The binder covers a patch of a TfoX family protein from Pseudomonadota where strands and loops expose phenylalanines and methionines, bordered by serines, tyrosines and basic residues. It is a 79-residue minibinder that meets this surface with its first two helices and the loop between them.

Target sequence: MSNPLGARHLIQHSEVLIMQNEFYQDLFASFGDIKMRKMFGVAGIYCDGLFFAIIADNELWLKVDTETRAAFEAIGAEQFIFEMKKKSSSTPYYKAPEDIFDDEDNLHYWTQLALGAALRNKTSPKSKKRAR

Starting binder: PSEEDLERILDIIEQAAKDGYNVFQGSELTEEEMIDLMFEEVMKEVAEKFDNAKELIKFLRRNRKEVIDLIKEIFEELQ

Modelled complex:
Amino acid sequence: MSNPLGARHLIQHSEVLIMQNEFYQDLFASFGDIKMRKMFGVAGIYCDGLFFAIIADNELWLKVDTETRAAFEAIGAEQFIFEMKKKSSSTPYYKAPEDIFDDEDNLHYWTQLALGAALRNKTSPKSKKRAR
Amino acid sequence: PSEEDLERILDIIEQAAKDGYNVFQGSELTEEEMIDLMFEEVMKEVAEKFDNAKELIKFLRRNRKEVIDLIKEIFEELQ
């Protein structure tokens, strides 16, 4: 006799992971070409090559930089902490506001903040030697 | 390892370095900590993606210094 609860748990876990990836792919599809990759125990999200978000602890976390941090802190957004064996590290990712999932204007606003942070981080004067 | 295996491993190394740079940039991790995580991610991906993973993992461990040096080179180019 199989354990129907255990078998159901395994099936539901797989379905949740598949639906979670499809959910985020569809959520962000209007912003550009969305690529998702597993990495370092999280799922990373690229939009047109810009790394702007991660999925960790079944939550969405958005990339933040010095220009956008105040907006996230003003709403009390939680900062993602990366856990290692003997230490933890703060990261430049903050929890996406829940309204992002129910309000297209909020989705656009917060996603554009994350994409802007990702773009500025990629084109930072520190990472560019000289433009001619 | 075959030439095809080596090409796939080099792609994995490059992607792990790019992903690690993207995920951990702006974090409180030291460069050495980031590179160690990138090496571990390479090992994990080889274990998942190759039929002959045990042989390839032994190869990567024997050549740890060279793999680390390559990760460092890629990581520094991204900065």

All structures and shifts in binding here are computed predictions, unconfirmed by measurement. Each variant changes residues of the binder, starting from the best design so far, and is judged against that design.

## Variant 1

Is predicted binding gained or reduced with aspartate 19 to proline and glutamate 28 to lysine? Greatly reduced, and no reliable pose emerges. Asp19 has a salt bridge to target Arg37 and a hydrogen bond to target Tyr46, while Glu28 bonds to target Ser89 and Ser90. Proline probably distorts helix 1, though the charge reversal may also contribute.

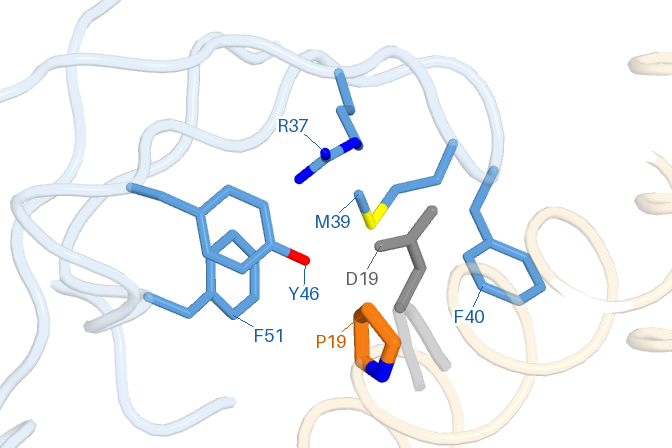
Aspartate 19 to proline, with the old side chain gray, the new one orange, and target residues including Arg37 and Tyr46 blue. Throughout, dashed lines are the polar contacts of just the one model drawn; some don't hold up in repeat predictions, and the text doesn't count them.

## Variant 2

Would lysine 18 to glutamate with asparagine 22 to tyrosine be expected to bind better or worse? Better, and both changes are carried forward. Glu18 only grazes target Tyr46. Tyr22 gives up asparagine's hydrogen bond to that residue, but still rests on target Phe51 and bonds through its backbone to target Lys63 and Tyr93. A ring may suit these aromatic neighbors, though the contacts show no clear cause.

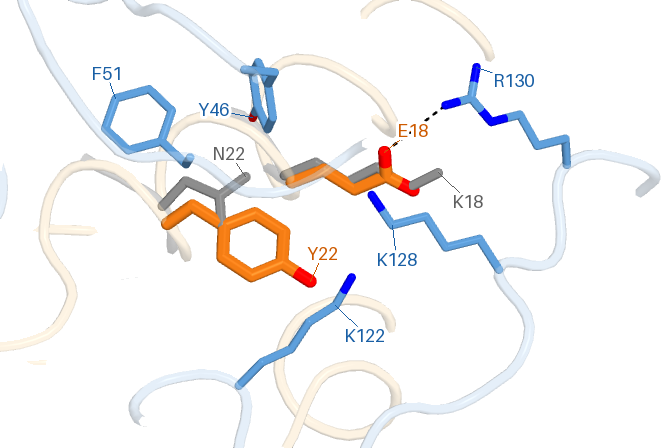
Asparagine 22 to tyrosine and lysine 18 to glutamate, with target Tyr46, Phe51 and Lys122.

## Variant 3

Is valine 23 to tryptophan with glycine 26 to leucine an upgrade or a downgrade? A large predicted downgrade, with no dependable pose. Val23 nestles against target Met39 and Phe51, and Gly26 skims target Pro92. Tryptophan may be too bulky, or the binder's loop may need glycine's flexibility.

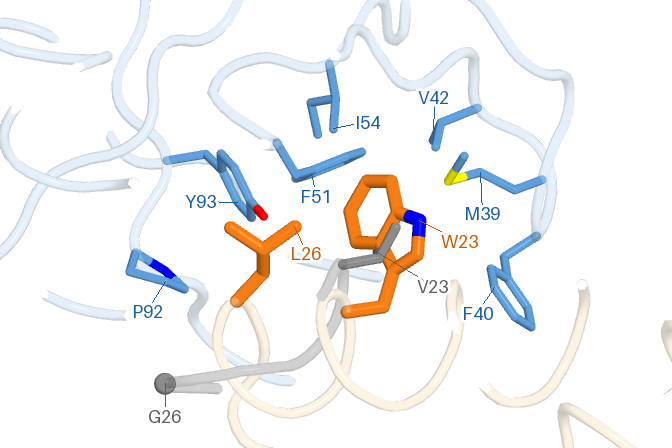
Valine 23 to tryptophan and glycine 26 to leucine, laid onto the earlier pose beside target Met39, Phe51 and Pro92.

## Variant 4

Does leucine 37 to tyrosine with glutamate 73 to aspartate hurt? Yes, predicted binding suffers badly. Position 73, in helix 3, has no lasting target contact either way. In helix 2, Tyr37 meets target Phe40, Phe82 and Met84 just as leucine does. The contacts leave the drop unexplained, but a large ring with a hydroxyl may fit this greasy patch poorly.

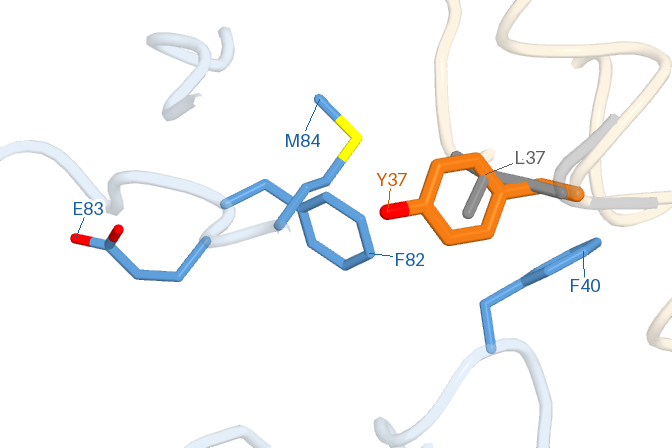
Leucine 37 to tyrosine, with target Phe40, Phe82 and Met84.

## Variant 5

Do glutamate 14 to lysine and glutamate 28 to leucine raise or reduce modelled binding? They reduce it. Position 14 stays clear of the target. Leu28 loses all of glutamate's hydrogen bonds to target Ser89 and Ser90, and the pose shifts, suggesting that these bonds anchor the binder's loop.

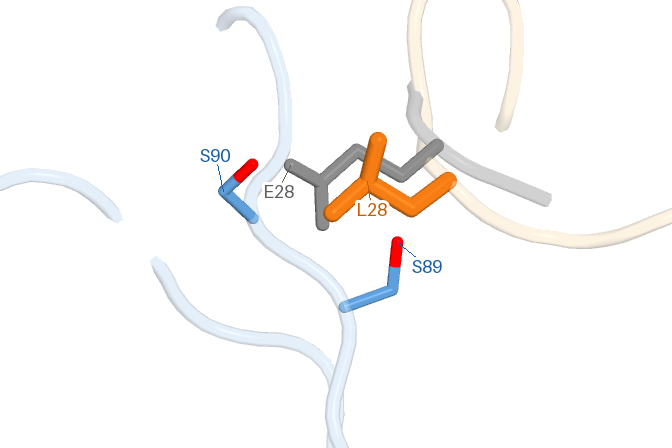
Glutamate 28 to leucine, with target Ser89 and Ser90.

## Variant 6

Would glutamine 25 to asparagine with glutamate 28 to tyrosine bind better or worse? Far worse, by prediction. The shorter Asn25 still bonds to target Asn121 but no longer to Lys63. Tyr28 lies against target Ser90 without glutamate's hydrogen bonds to it. Either loss could loosen the loop.

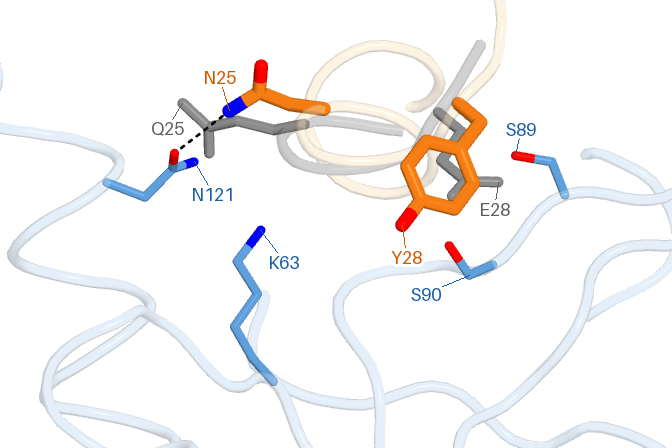
Glutamate 28 to tyrosine and glutamine 25 to asparagine, with target Lys63, Ser90 and Asn121.

## Variant 7

For predicted binding, is glutamate 18 to glutamine with aspartate 19 to leucine an upgrade or a downgrade? A steep downgrade. Position 18 remains peripheral. Leu19 adds packing against target Phe40 and Phe51 but forfeits the salt bridge to Arg37 and the hydrogen bond to Tyr46. Extra hydrophobic contact seems a poor substitute for those polar links.

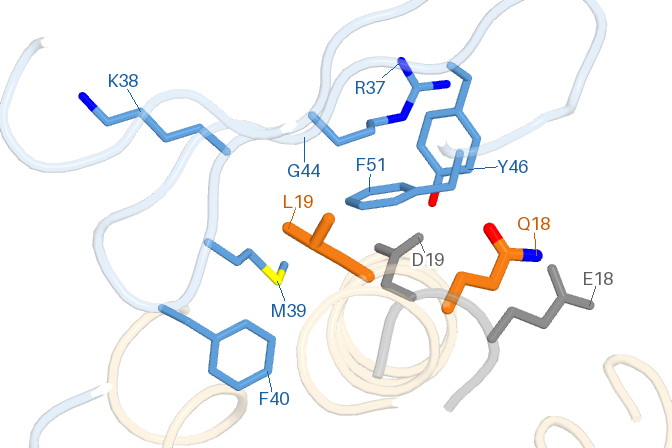
Aspartate 19 to leucine and glutamate 18 to glutamine, with target Arg37, Phe40 and Tyr46.

## Variant 8

Is there a cost to glutamate 28 to aspartate with leucine 37 to tyrosine? Yes, computed binding falls sharply. Asp28 still bonds to target Ser89 and Ser90, and Tyr37 keeps leucine's partners, while binder Glu33 stops packing against target Lys87. Suspicion falls on Tyr37, shared with variant 4, though neither variant isolates it.

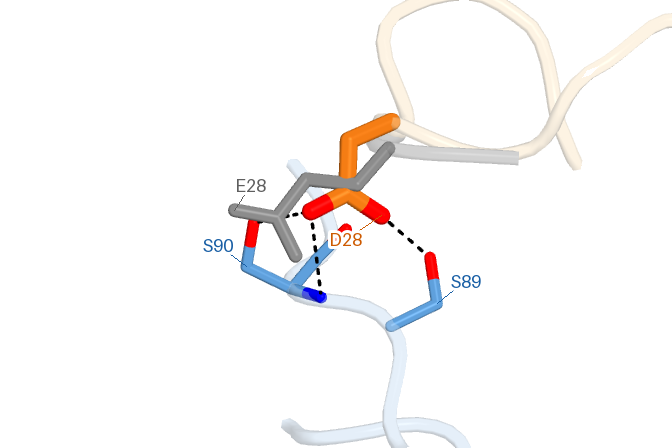
Glutamate 28 to aspartate, with target Ser89 and Ser90.

## Variant 9

Is predicted binding gained or reduced with alanine 16 to valine and methionine 38 to alanine? Gained, and both changes are kept. Position 16 brushes target Phe40 before and after, while Ala38 gives up most of methionine's contact with that ring. These contacts do not explain the gain.

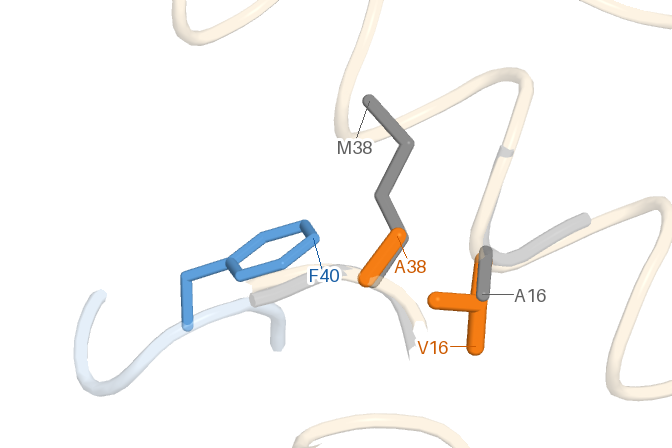
Methionine 38 to alanine and alanine 16 to valine, with target Phe40.

## Variant 10

Should aspartate 19 to glutamate with glutamate 41 to leucine bind better or worse? The prediction is worse. Glu19 keeps the charge but trades target Arg37 and Tyr46 for the backbone of Met39 and Gly44. Leu41 touches target Phe40 and Phe82 but loses glutamate's hydrogen bond to the Phe40 backbone. Length at 19 and polarity at 41 may both matter.

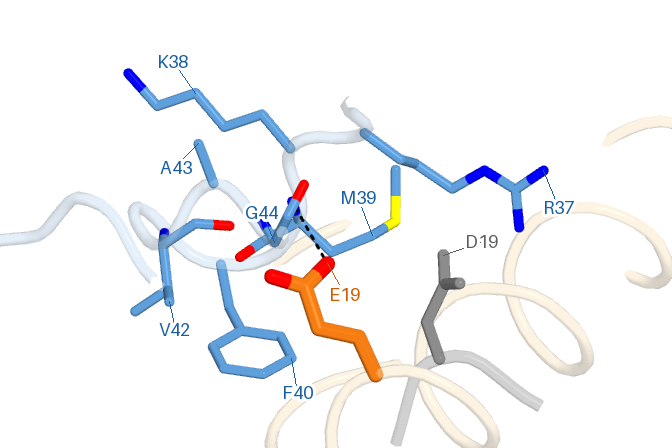
Aspartate 19 to glutamate, with target Arg37, Met39 and Gly44.

## Variant 11

Is glutamine 25 to lysine with glutamate 41 to glutamine a step up or down? A long step down in modelled binding. Lys25 keeps the backbone bond to target Asn121, and Gln41 the one to target Phe40, though binder Leu37 parts from target Met84. Such small contact changes explain little; added positive charge may be unwelcome on this lysine-rich surface.

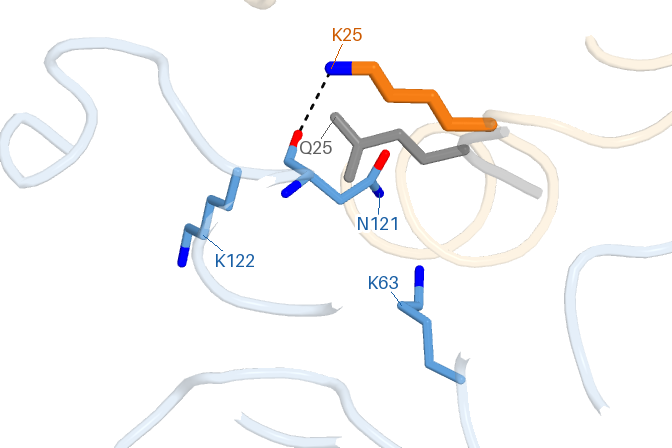
Glutamine 25 to lysine, with target Lys63, Asn121 and Lys122.

## Variant 12

Does valine 23 to leucine with glutamate 45 to lysine hurt predicted binding? No, it helps, and both changes are carried forward. Leu23 retains valine's contacts and extends its packing to target Val42 and Tyr93, apparently filling the space better. Lys45 bonds to the backbone of target Lys38, which glutamate hardly reaches. Either change could be responsible.

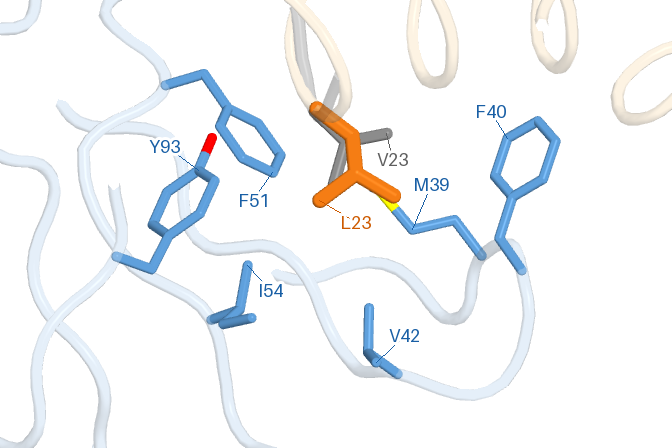
Valine 23 to leucine, with target Met39, Val42, Phe51 and Tyr93.

## Variant 13

Is computed binding gained or reduced with tyrosine 22 to arginine and leucine 37 to phenylalanine? Reduced. In the best design so far, Tyr22 lies against target Tyr46, Phe51 and Lys122; of these, Arg22 keeps only Phe51. Phe37 loses leucine's contact with target Phe82. Thinner packing at either site is a plausible cause.

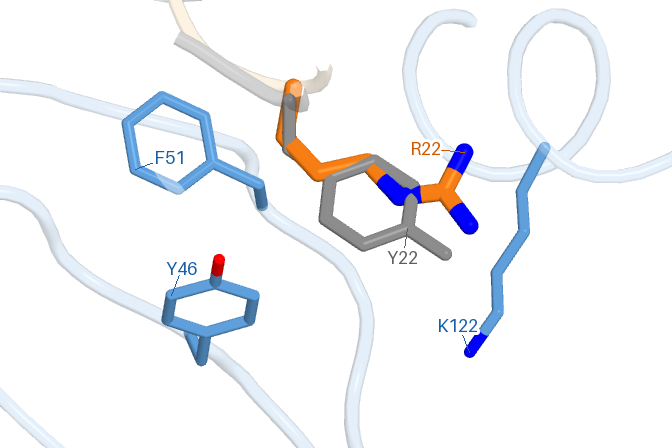
Tyrosine 22 to arginine, with target Tyr46, Phe51 and Lys122.

## Variant 14

Would glutamate 28 to phenylalanine with glutamate 41 to aspartate bind better or worse? It is predicted to bind far worse. Phe28 leaves the target's serines for a patch including Ile54, Phe80 and Phe82, and the pose shifts. Asp41, perhaps too short, misses the backbone bond to target Phe40.

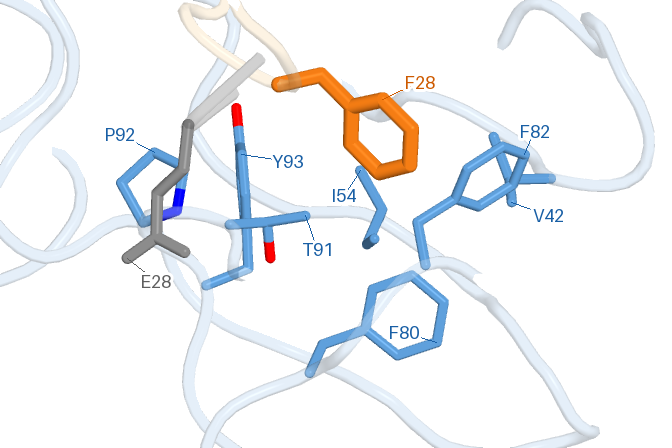
Glutamate 28 to phenylalanine, with the old binder laid onto the new pose beside target Ile54, Phe80 and Phe82.

## Variant 15

Is glutamate 28 to aspartate with lysine 58 to alanine an upgrade or a downgrade? Neither; predicted binding moves sideways. Position 58 sits off the interface, and Asp28 maintains hydrogen bonds to target Ser89 and Ser90. The shorter acid seems sufficient, which strengthens the case against Tyr37 in variant 8. Neither change is kept.

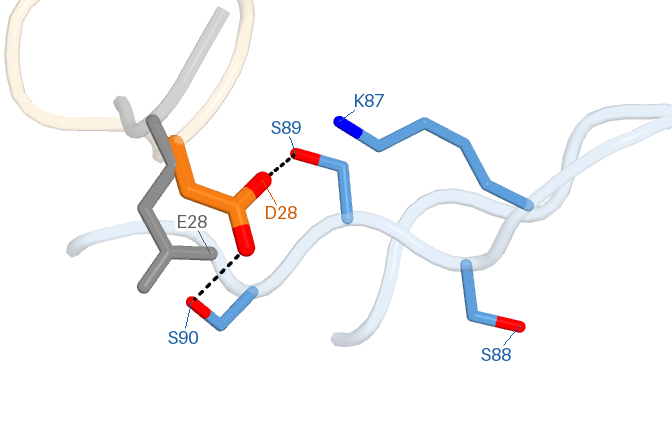
Glutamate 28 to aspartate, with target Lys87, Ser89 and Ser90.

## Variant 16

Does serine 27 to valine with glutamine 79 to alanine do any harm? No, the predicted effect is essentially neutral, and the pair is not kept. Val27 settles against target Thr91, while Ala79 loses a faint contact with target Lys126. Losses elsewhere, including binder Tyr22's backbone bond to target Tyr93, may offset the new packing.

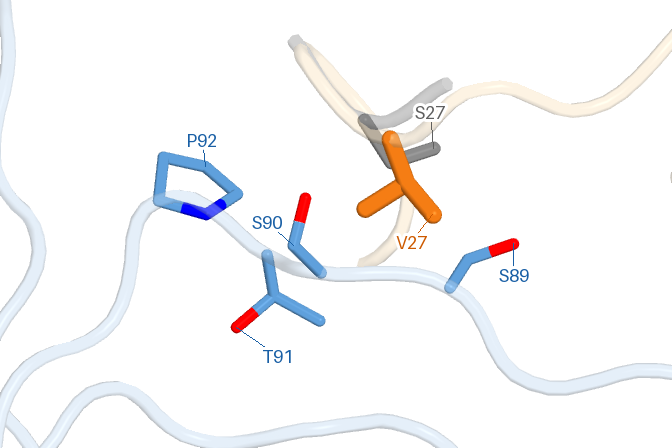
Serine 27 to valine, with target Thr91 and Pro92.

## Variant 17

Do glutamate 18 to methionine and serine 27 to histidine raise or reduce expected binding? They reduce it. Met18 stays at the fringe. His27 presses against target Thr91, Pro92 and Tyr93, where serine makes little contact, but binder Tyr22, Glu28 and Leu29 each lose an interaction. The ring may crowd the loop.

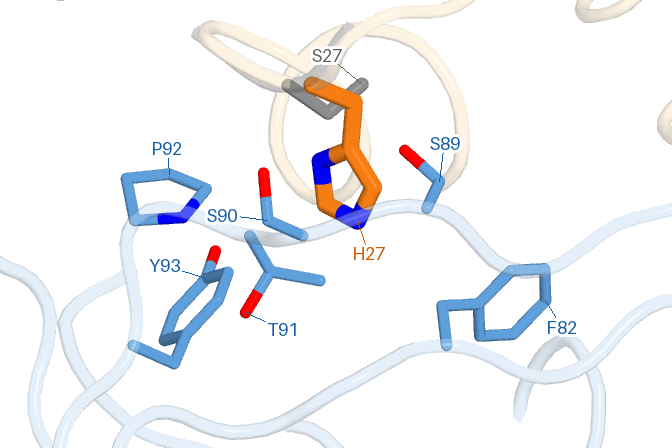
Serine 27 to histidine, with target Thr91, Pro92 and Tyr93.

## Variant 18

Would aspartate 19 to isoleucine with leucine 23 to tyrosine bind better or worse? Much worse, as modelled. Ile19 cannot form aspartate's polar links to target Arg37 and Tyr46. Tyr23 reaches target Ile54 but loses Met39 and the backbone bond to Tyr93. Both the missing acid and the larger ring may contribute.

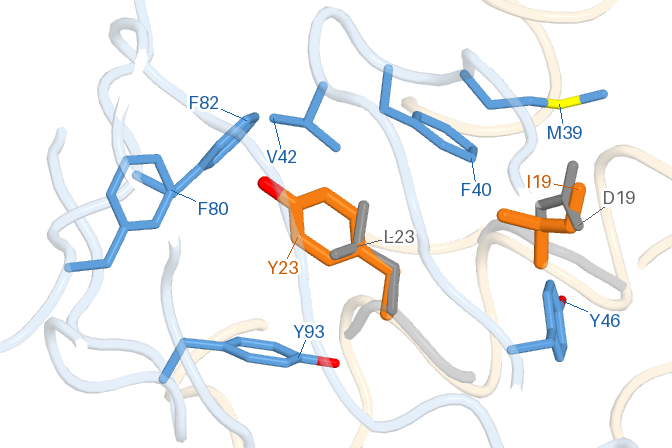
Leucine 23 to tyrosine and aspartate 19 to isoleucine, with target Met39, Tyr46 and Tyr93.

## Variant 19

Is glutamate 28 to tryptophan with glutamate 41 to phenylalanine an upgrade or a downgrade? A severe predicted downgrade. Trp28 keeps a hydrogen bond to target Ser90 but none to Ser89, and Phe41 cannot bond to the backbone of target Phe40. Binder Leu23 and Lys45 also lose hydrogen bonds, suggesting that the disruption spreads.

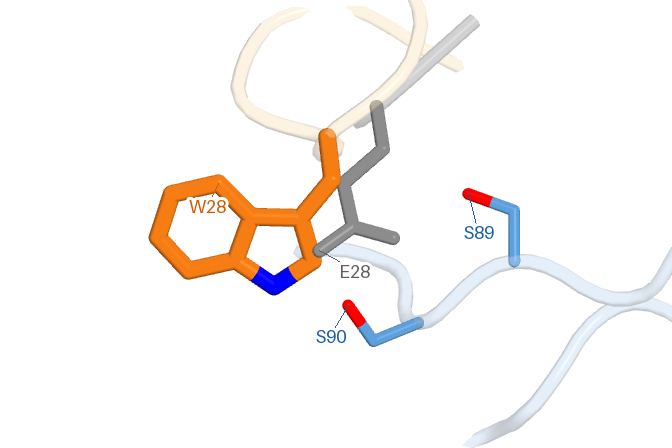
Glutamate 28 to tryptophan, with target Ser89 and Ser90.

## What the target wants

The best design overall is variant 12, which also carries the changes of variants 2 and 9 and is predicted to bind far better than the start.

Its sequence: PSEEDLERILDIIEQVAEDGYYLFQGSELTEEEMIDLAFEEVMKKVAEKFDNAKELIKFLRRNRKEVIDLIKEIFEELQ

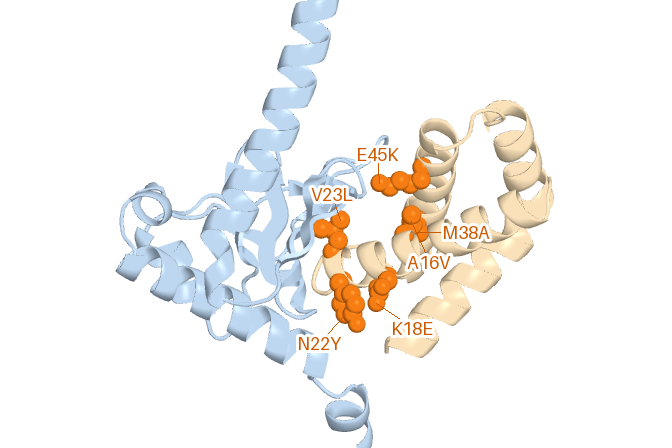
The final complex, with the target pale blue, the binder pale orange and side chains that differ from the start as orange spheres.

The predictions favor a closely fitted hydrophobic center. Binder Leu23, Phe24 and Leu37 together cover target Met39, Phe40, Phe51, Phe82 and Met84, with binder Tyr22 alongside. Leucine appears to suit 23 and 37, since every variant with an aromatic residue at either fares worse. Glu18 with Tyr22, Val16 with Ala38, and Leu23 with Lys45 are favored as pairs, so no single change earns the credit.

Around that center, the predictions favor polar anchors on the binder: aspartate at 19 for target Arg37 and Tyr46, glutamine at 25 for target Asn121, either acid at 28 for target Ser89 and Ser90, and glutamate at 41 for the backbone of target Phe40. They argue against proline at 19 and against trading these anchors for hydrophobic side chains, even where the trade adds packing.